Scientist: The surface this minibinder covers is a mostly helical patch, with neighbouring loops, on a glyoxalase/bleomycin resistance protein/dioxygenase superfamily protein from Alphaproteobacteria.

The target sequence is: MTFLNLVVLRAKDVARLGQFYEALGLSFVRERHGSGPEHLAATAGGMTLEIYPWAQGRGTEGLRIGFQVDDVEMRLAAALAQGATLVTAFKDGPWGPRAVVTDPEGHIVELAGAAS

The starting binder is: DNVTIRLTEFPVSLDGKRYQMYVVQIRRGGRTRYYVSVDGEFFAFESLRDLRRFLRRYRDDERRILRRLQQ

Folding the sequences together gives this model.
């Protein structure tokens, strides 16, 4: 059985990006592995999301990641207040409420709730 | 239903300190909800009346904010 257990985002401003994802309901801790760079790590739904400082080369901008959240309207408002850019207007649909934003570092973030 | 989303930013002052306040208005089905982010805190208000009560603590900015949000 294979599970997705880790996603790593690269950020020019690790602390700011951490604040953005905390507005979505995640809780980060600071970590360092050996002599590697300090980074942020959060656990969500049995997997780990990490935010690392930007190394040389290409970052992770354009990566799409989805979150199931408790209140899509509230989390969308919080995301916008933390510097998100709206991509898809908030809508209730047959799959439940959904919205899509880009975070301050250019990752595509989908927010989804349960159908009512 | 149409959903309208508006983000507005306000410089505000409280007790001699300056902050940047963000207000997100989300209108759905004829109702508008107001979300405020300021000084690392996040608040939700079900009405302009409740938001106005909250804004009274920002005495020098309250009228300007309310006027801008109602435009």
């Amino acid at each position: 059985m294979t599970f997705l257990n880790l996603v790593v985002l690269r950020a020019k401003d690790v602390a700011r990006l951490g604040q953005f994802y905390e507005a979505l309901g995640l809780s980060f801790v600071r970590e360092r592995h050996g002599s590697g760079p300090e980074h942020l790590a959060a656990t969500a739904g049995g997997m780990t999301l990490e935010i690392y400082p930007w190394a040389q080369g290409r970052g992770t901008e354009g990566l799409r990641i989805g979150f199931q959240v408790d209140d899509v309207e509230m989390r969308l408002a919080a995301a916008l207040a933390q510097g998100a850019t709206l991509v898809t207007a908030f809508k209730d649909g047959p799959w439940g409420p959904r919205a899509v934003v880009t975070d301050p570092e250019g990752h595509i973030v989908e927010l989804a709730g349960a159908a009512s | 239903d149409n959903v309208t989303i508006r983000l507005t930013e306000f410089p505000v002052s409280l007790d001699g300190k300056r902050y940047q306040m963000y207000v997100v208005q989300i209108r759905r089905g004829g109702r508008t909800r107001y979300y405020v982010s300021v000084d690392g805190e996040f608040f939700a208000f079900e009405s302009l009346r409740d938001l106005r009560r909250f804004l009274r603590r920002y005495r020098d900015d309250e009228r300007r904010i309310l006027r801008r949000l109602q435009q």

How do they meet?

Colleague: All the structures are computer models, and each effect on binding is predicted from them rather than measured. The binder lays its sheet across a target helix. Binder residues Y22, V24, Y35 and F42 cover a nonpolar stretch made of the target's M74, A77, A78, L80 and A81. Nearby, binder I26 rests against target E73, which forms salt bridges with binder R28 and R33.

Scientist: What does S37A do in the binder's third strand?

Colleague: The modelled interface improves, and this variant becomes the parent, the design that further mutations build on. Serine grazes target A81 and Q82, while alanine grazes only A81. Those contacts explain little, though a small nonpolar group may suit these surroundings better than a hydroxyl.

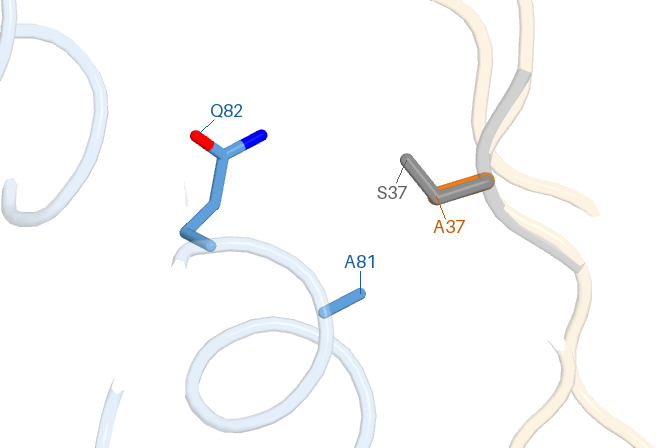
S37A is shown near target A81 and Q82, with the old side chain gray, the new one orange and target residues blue. The close-ups each come from a single predicted structure, whose polar contacts are dashed; the text follows the consensus of the predictions, so the two can differ.

Scientist: And R33V with A37I, on that same strand?

Colleague: The modelled interface deteriorates sharply, and the binder has no reliable placement. Valine cannot keep arginine's salt bridge to target E73, and isoleucine may be too bulky where alanine just brushes target A81. Either could be responsible.

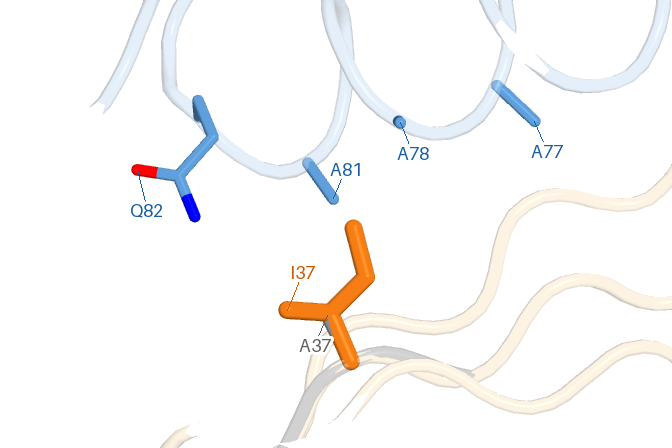
A37I is laid onto the parent's pose beside target A77, A78, A81 and Q82.

Scientist: What about I26R in the second strand, together with R33K?

Colleague: This pair makes the modelled interface deteriorate badly, leaving the pose uncertain. Both original residues contact target E73, so positive replacements might seem suitable. However, arginine lacks isoleucine's compact nonpolar shape, and lysine has a different reach and hydrogen-bonding geometry from arginine. Charge alone appears insufficient.

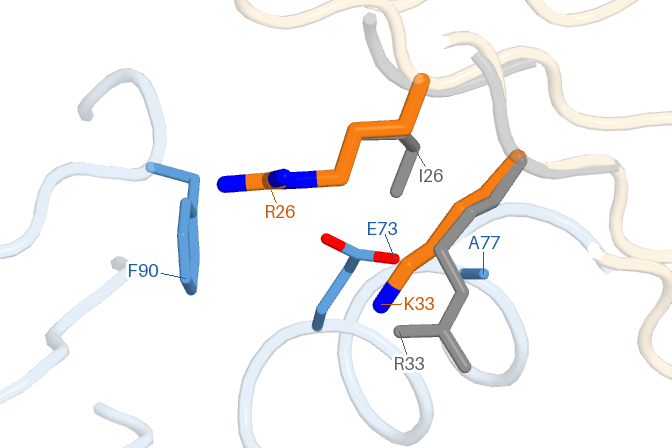
I26R and R33K are overlaid on the parent's pose near target E73, A77 and F90.

Scientist: How does Y35G fare with F42R, in the third and fourth strands?

Colleague: The modelled interface deteriorates severely, with no dependable docking. In the parent, both rings cover target M74 and A77, and Y35 also hydrogen-bonds to target E73. Glycine removes a side chain and arginine brings charge to a nonpolar patch, so both probably undermine the packing.

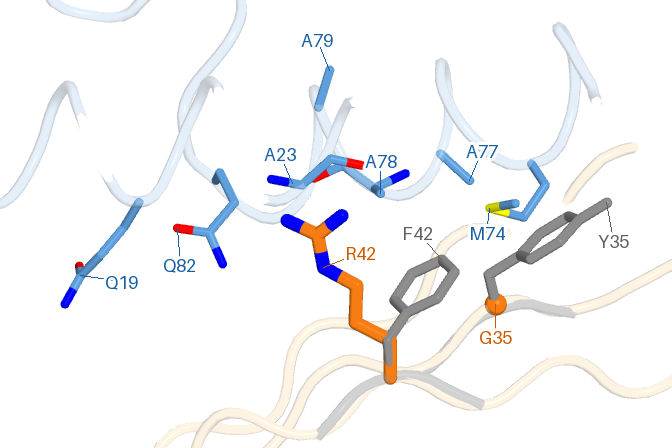
F42R and Y35G are placed on the parent's pose, with target residues including M74, A77 and A78.

Scientist: What happens with I26A alone?

Colleague: A large deterioration of the modelled interface follows, and the binder's position becomes unclear. Isoleucine lies against target E73, whose side chain has a nonpolar stem. Alanine is probably too short to replace that contact, and it also favors strands less.

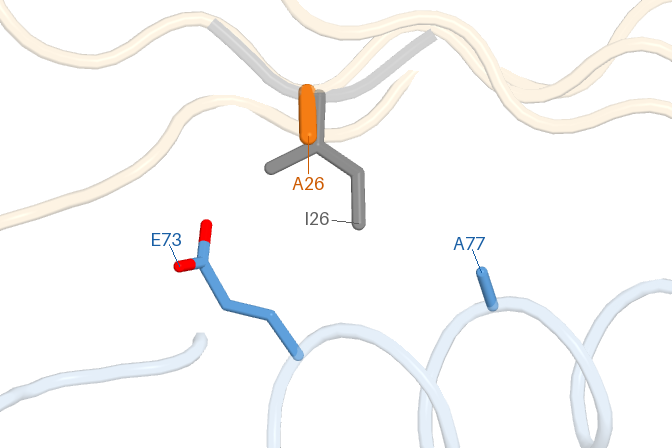
I26A appears beside target E73 and A77.

Scientist: Suppose V3T, in the binder's opening loop, comes with F42L?

Colleague: Then the modelled interface deteriorates greatly. Threonine keeps valine's contact with target F90 and adds a hydrogen bond to its backbone. Leucine retains target M74 and A78 but loses phenylalanine's contact with A77. That loss is a plausible cause, although this variant cannot separate the mutations.

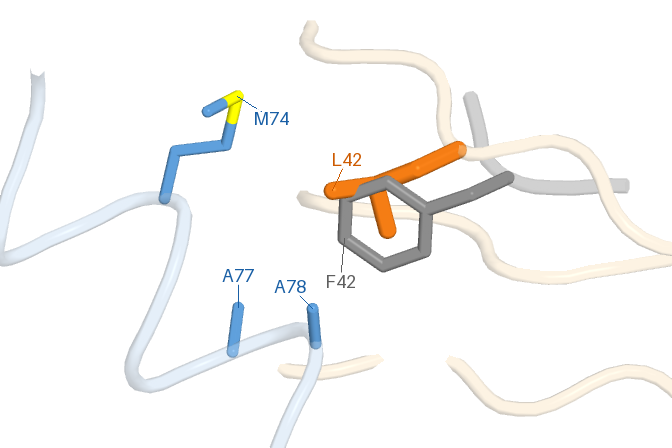
F42L is shown with target M74, A77 and A78.

Scientist: What does I5M do in the first strand?

Colleague: It makes the modelled interface deteriorate steeply, with no trustworthy pose. Isoleucine only skims target L76, L80, L86 and F90, so the contacts hardly explain the size of the effect. Its branched shape may support the strand better than flexible methionine.

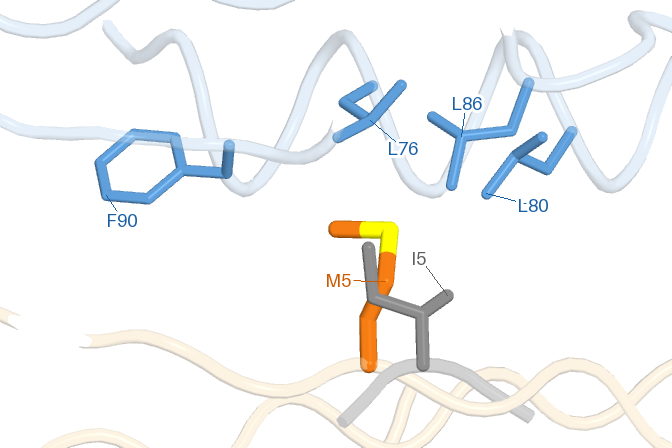
I5M is drawn among target L76, L80, L86 and F90.

Scientist: And Y22N in the second strand, paired with F42I?

Colleague: The modelled interface deteriorates markedly. Asparagine still lies against target A81 and gains a hydrogen bond to its backbone, while isoleucine meets target M74, A77 and A78 as phenylalanine does. The contacts leave this unexplained, but touching the same residues need not mean fitting them equally well.

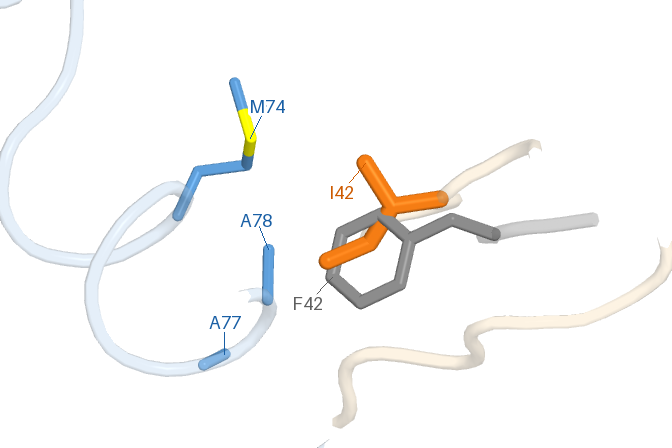
F42I appears against target M74, A77 and A78.

Scientist: How about R33Y with F42A?

Colleague: Here the modelled interface deteriorates heavily, and no convincing arrangement emerges. Tyrosine lacks the charge that pairs with target E73, and alanine offers little to replace the ring covering target M74, A77 and A78. Both losses may contribute.

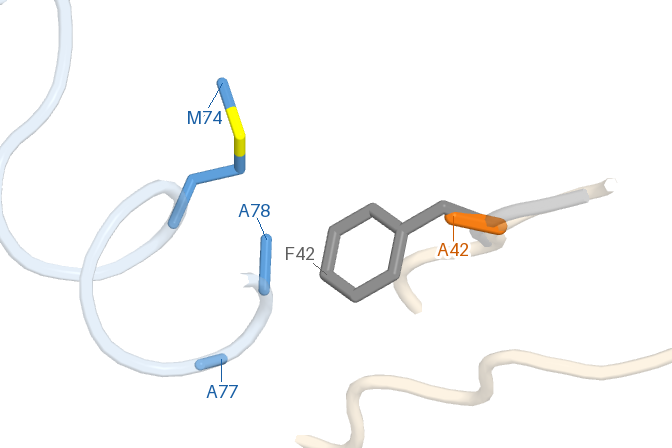
F42A is superimposed on the parent's pose near target M74, A77 and A78.

Scientist: What comes of Y35D by itself?

Colleague: The modelled interface deteriorates drastically, leaving the binder without a settled position. Tyrosine contacts target E73, M74 and A77. Aspartate removes that broad surface and would put negative charge near E73, so lost packing and repulsion are both plausible.

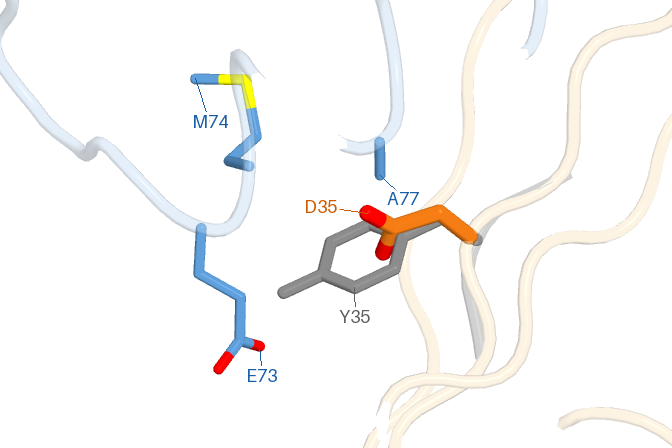
Y35D is laid onto the parent's pose beside target E73, M74 and A77.

Scientist: What about V3T with Y35F?

Colleague: With these the modelled interface improves, and both join S37A in the parent. Threonine again adds a hydrogen bond to the backbone of target F90. Phenylalanine gives up tyrosine's hydrogen bond to target E73 but keeps the packing against E73, M74 and A77. Binder R33 gains a salt bridge to target D71 and packing against E73, while binder V24 loses target L80.

The hydroxyl therefore looks dispensable, though neither mutation earns the credit alone. Since V3T is tolerated here, F42L becomes the likelier cause of the earlier setback.

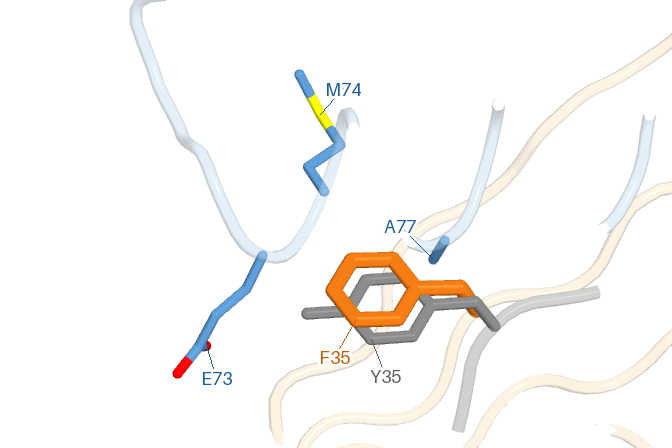
Y35F is shown beside target E73, M74 and A77.

Scientist: How does this parent respond to R33L?

Colleague: Its modelled interface deteriorates sharply, and the docking becomes unreliable. Arginine pairs with target D71 and E73, which uncharged leucine cannot do. As a lone mutation, this is more direct evidence that these salt bridges matter.

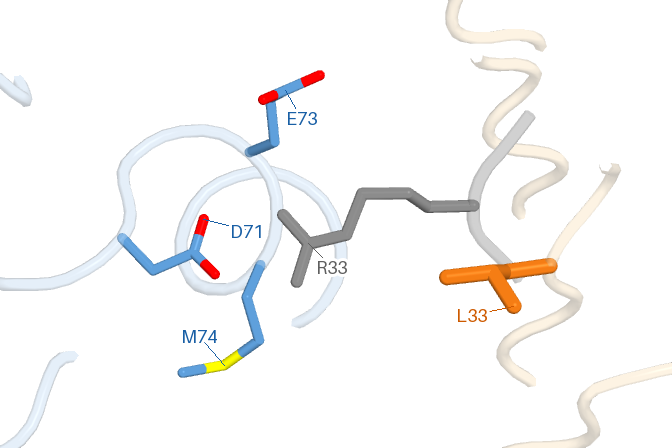
R33L appears near target D71, E73 and M74.

Scientist: And V24A with I26Y, both in the second strand?

Colleague: The modelled interface deteriorates severely, with no clear pose. Valine contacts target A77 and isoleucine contacts target E73. Shrinking one while enlarging its neighbour may spoil the sheet's fit against the helix, but their separate effects are unknown.

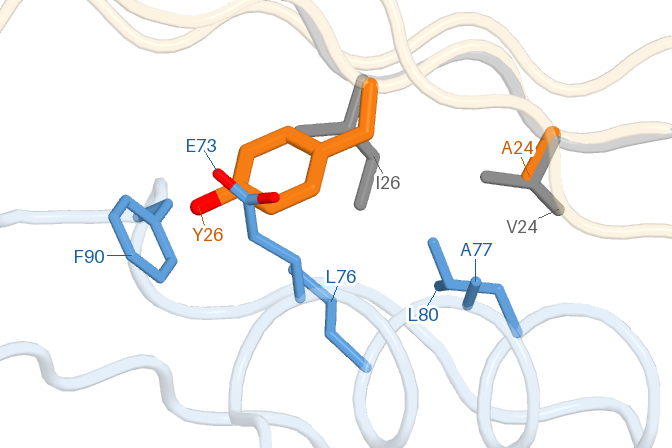
I26Y and V24A are overlaid on the parent's pose near target E73, L76, A77, L80 and F90.

Scientist: What do I26F and F42V do together?

Colleague: They make the modelled interface deteriorate, though less dramatically. The new ring at 26 keeps target E73 and reaches F90. Valine at 42 holds target M74 and A78 but loses A77, and binder R33 loses its packing against E73. The added contact apparently fails to offset the losses.

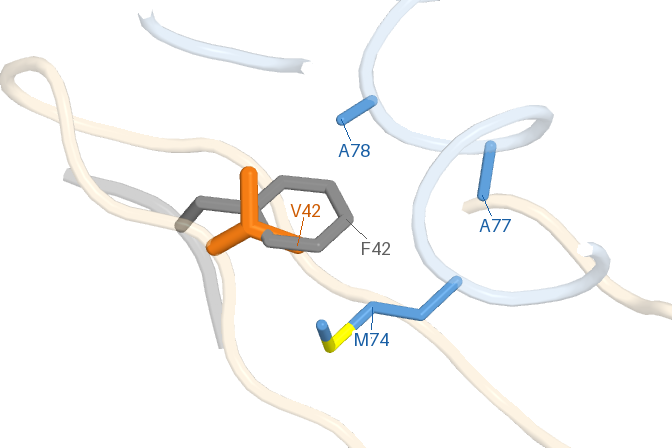
F42V is drawn with target M74, A77 and A78.

Scientist: What about I5V with F42Y?

Colleague: The modelled interface deteriorates a great deal. Isoleucine rests against target L86 in this parent, whereas valine only grazes L80 and L86. Tyrosine keeps target A78, reaches A23 and hydrogen-bonds to Q82, but leaves M74 and A77. Binder R33 also loses its packing against target E73. The new hydrogen bond may be poor compensation for that nonpolar coverage.

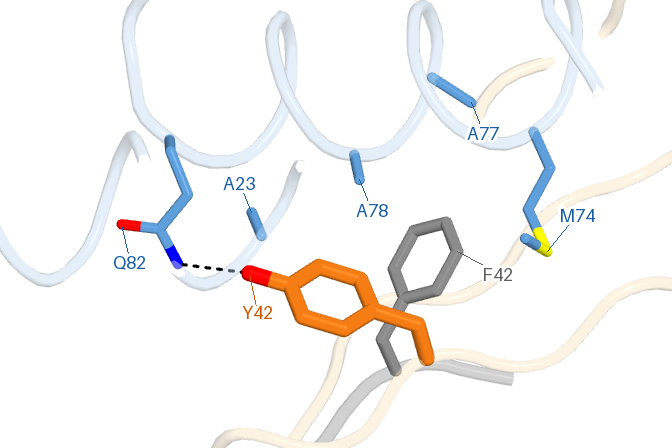
F42Y is shown among target A23, M74, A77, A78 and Q82.

Scientist: How does F35M fare?

Colleague: A major deterioration of the modelled interface results, with the placement in doubt. Phenylalanine spans target E73, M74 and A77. Methionine is also nonpolar, which suggests that the ring's flat, rigid shape matters as well.

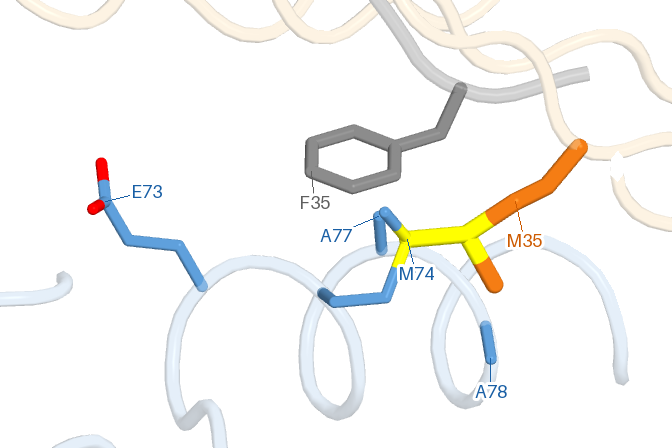
F35M appears beside target E73, M74, A77 and A78.

Scientist: And Y22E with V24A?

Colleague: The modelled interface improves, and both mutations pass into the parent. Locally little changes: glutamate brushes target A81 as tyrosine does, and alanine keeps valine's contact with target A77. The whole binder shifts, however. Its T3 leaves target F90 to lie against and hydrogen-bond with E73, and its I5 gains target L76. Binder I26 loses its packing against target E73, as does binder R28 against F90.

A smaller residue at 24 may let the sheet settle differently. That cannot be a guarantee, because V24A fares badly alongside I26Y, and Y22E may contribute too.

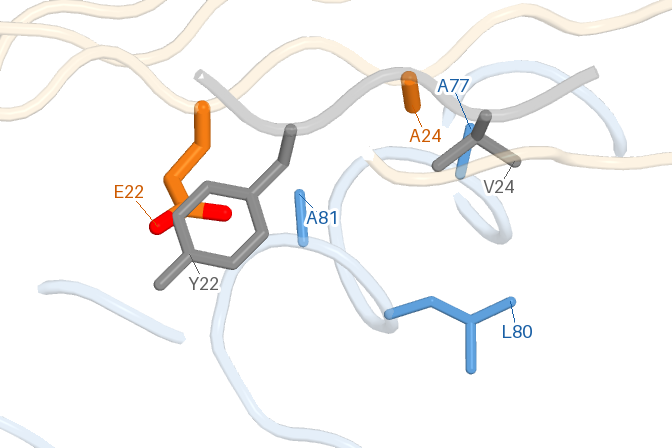
V24A and Y22E are shown with target A77, L80 and A81.

Scientist: What happens with T8F in the first strand, plus F35Y?

Colleague: The modelled interface deteriorates strongly, and no reliable pose remains. Threonine has no consistent target contact, while binder F35 now sits against target A78 and A81. A restored hydroxyl might fit poorly there, or the ring at 8 might disturb the binder itself.

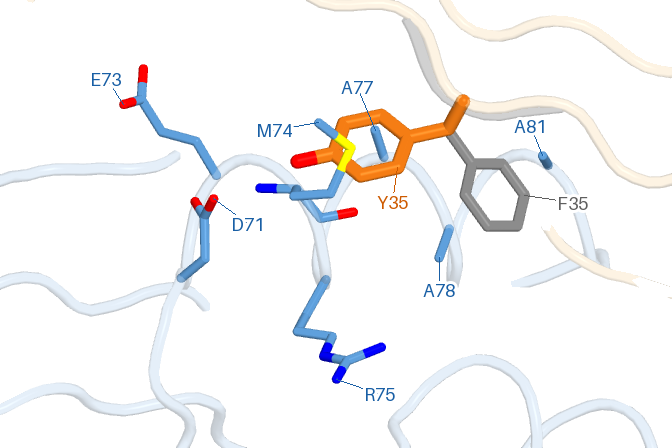
F35Y is placed on the parent's pose, with target residues including M74, A77, A78 and A81.

Scientist: Which design comes out best overall?

Colleague: The one carrying V3T, Y22E, V24A, Y35F and S37A. Its modelled interface improves greatly over the start and is predicted with confidence.

Its sequence is: DNTTIRLTEFPVSLDGKRYQMEVAQIRRGGRTRYFVAVDGEFFAFESLRDLRRFLRRYRDDERRILRRLQQ

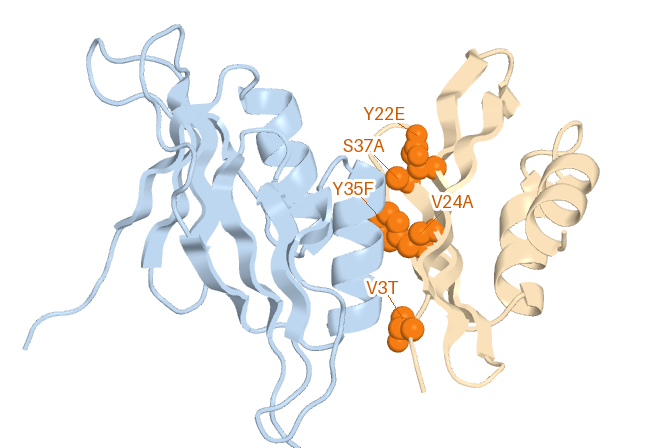
The whole final complex shows the target in pale blue and the binder in pale orange, with side chains that differ from the start as orange spheres.

Scientist: So what does this target want from a binder?

Colleague: The predictions favor a nonpolar sheet face fitted to the alanine-rich helix. In the final pose, binder I5 and L7 cover target L76, A77, L80 and A81, little A24 meets target A77, and branched I26 meets target M74 and A77. Alanine is preferred to serine at binder position 37. Phenylalanine is favored at 35, over target A78 and A81, and at 42, which now lies against target Q19, E22, A23 and Q82. Every replacement at 42 comes with another mutation, so that evidence is less direct.

At the acidic edge, the predictions favor arginine: binder R28 pairs with target E73, and R33 with D71 and E73. Binder T3 adds a hydrogen bond to E73, and the backbone of binder G40 makes one to target Q19.

They argue against removing the charge at binder position 33, shortening I26 to alanine, putting methionine at 5, or giving up the ring at 35. Negative charge near the acidic edge also deserves caution: binder E46 remains close to target D71, although no variant tests it. Above all, the predictions favor keeping well-fitted packing and the salt bridges over trading either for a new hydrogen bond.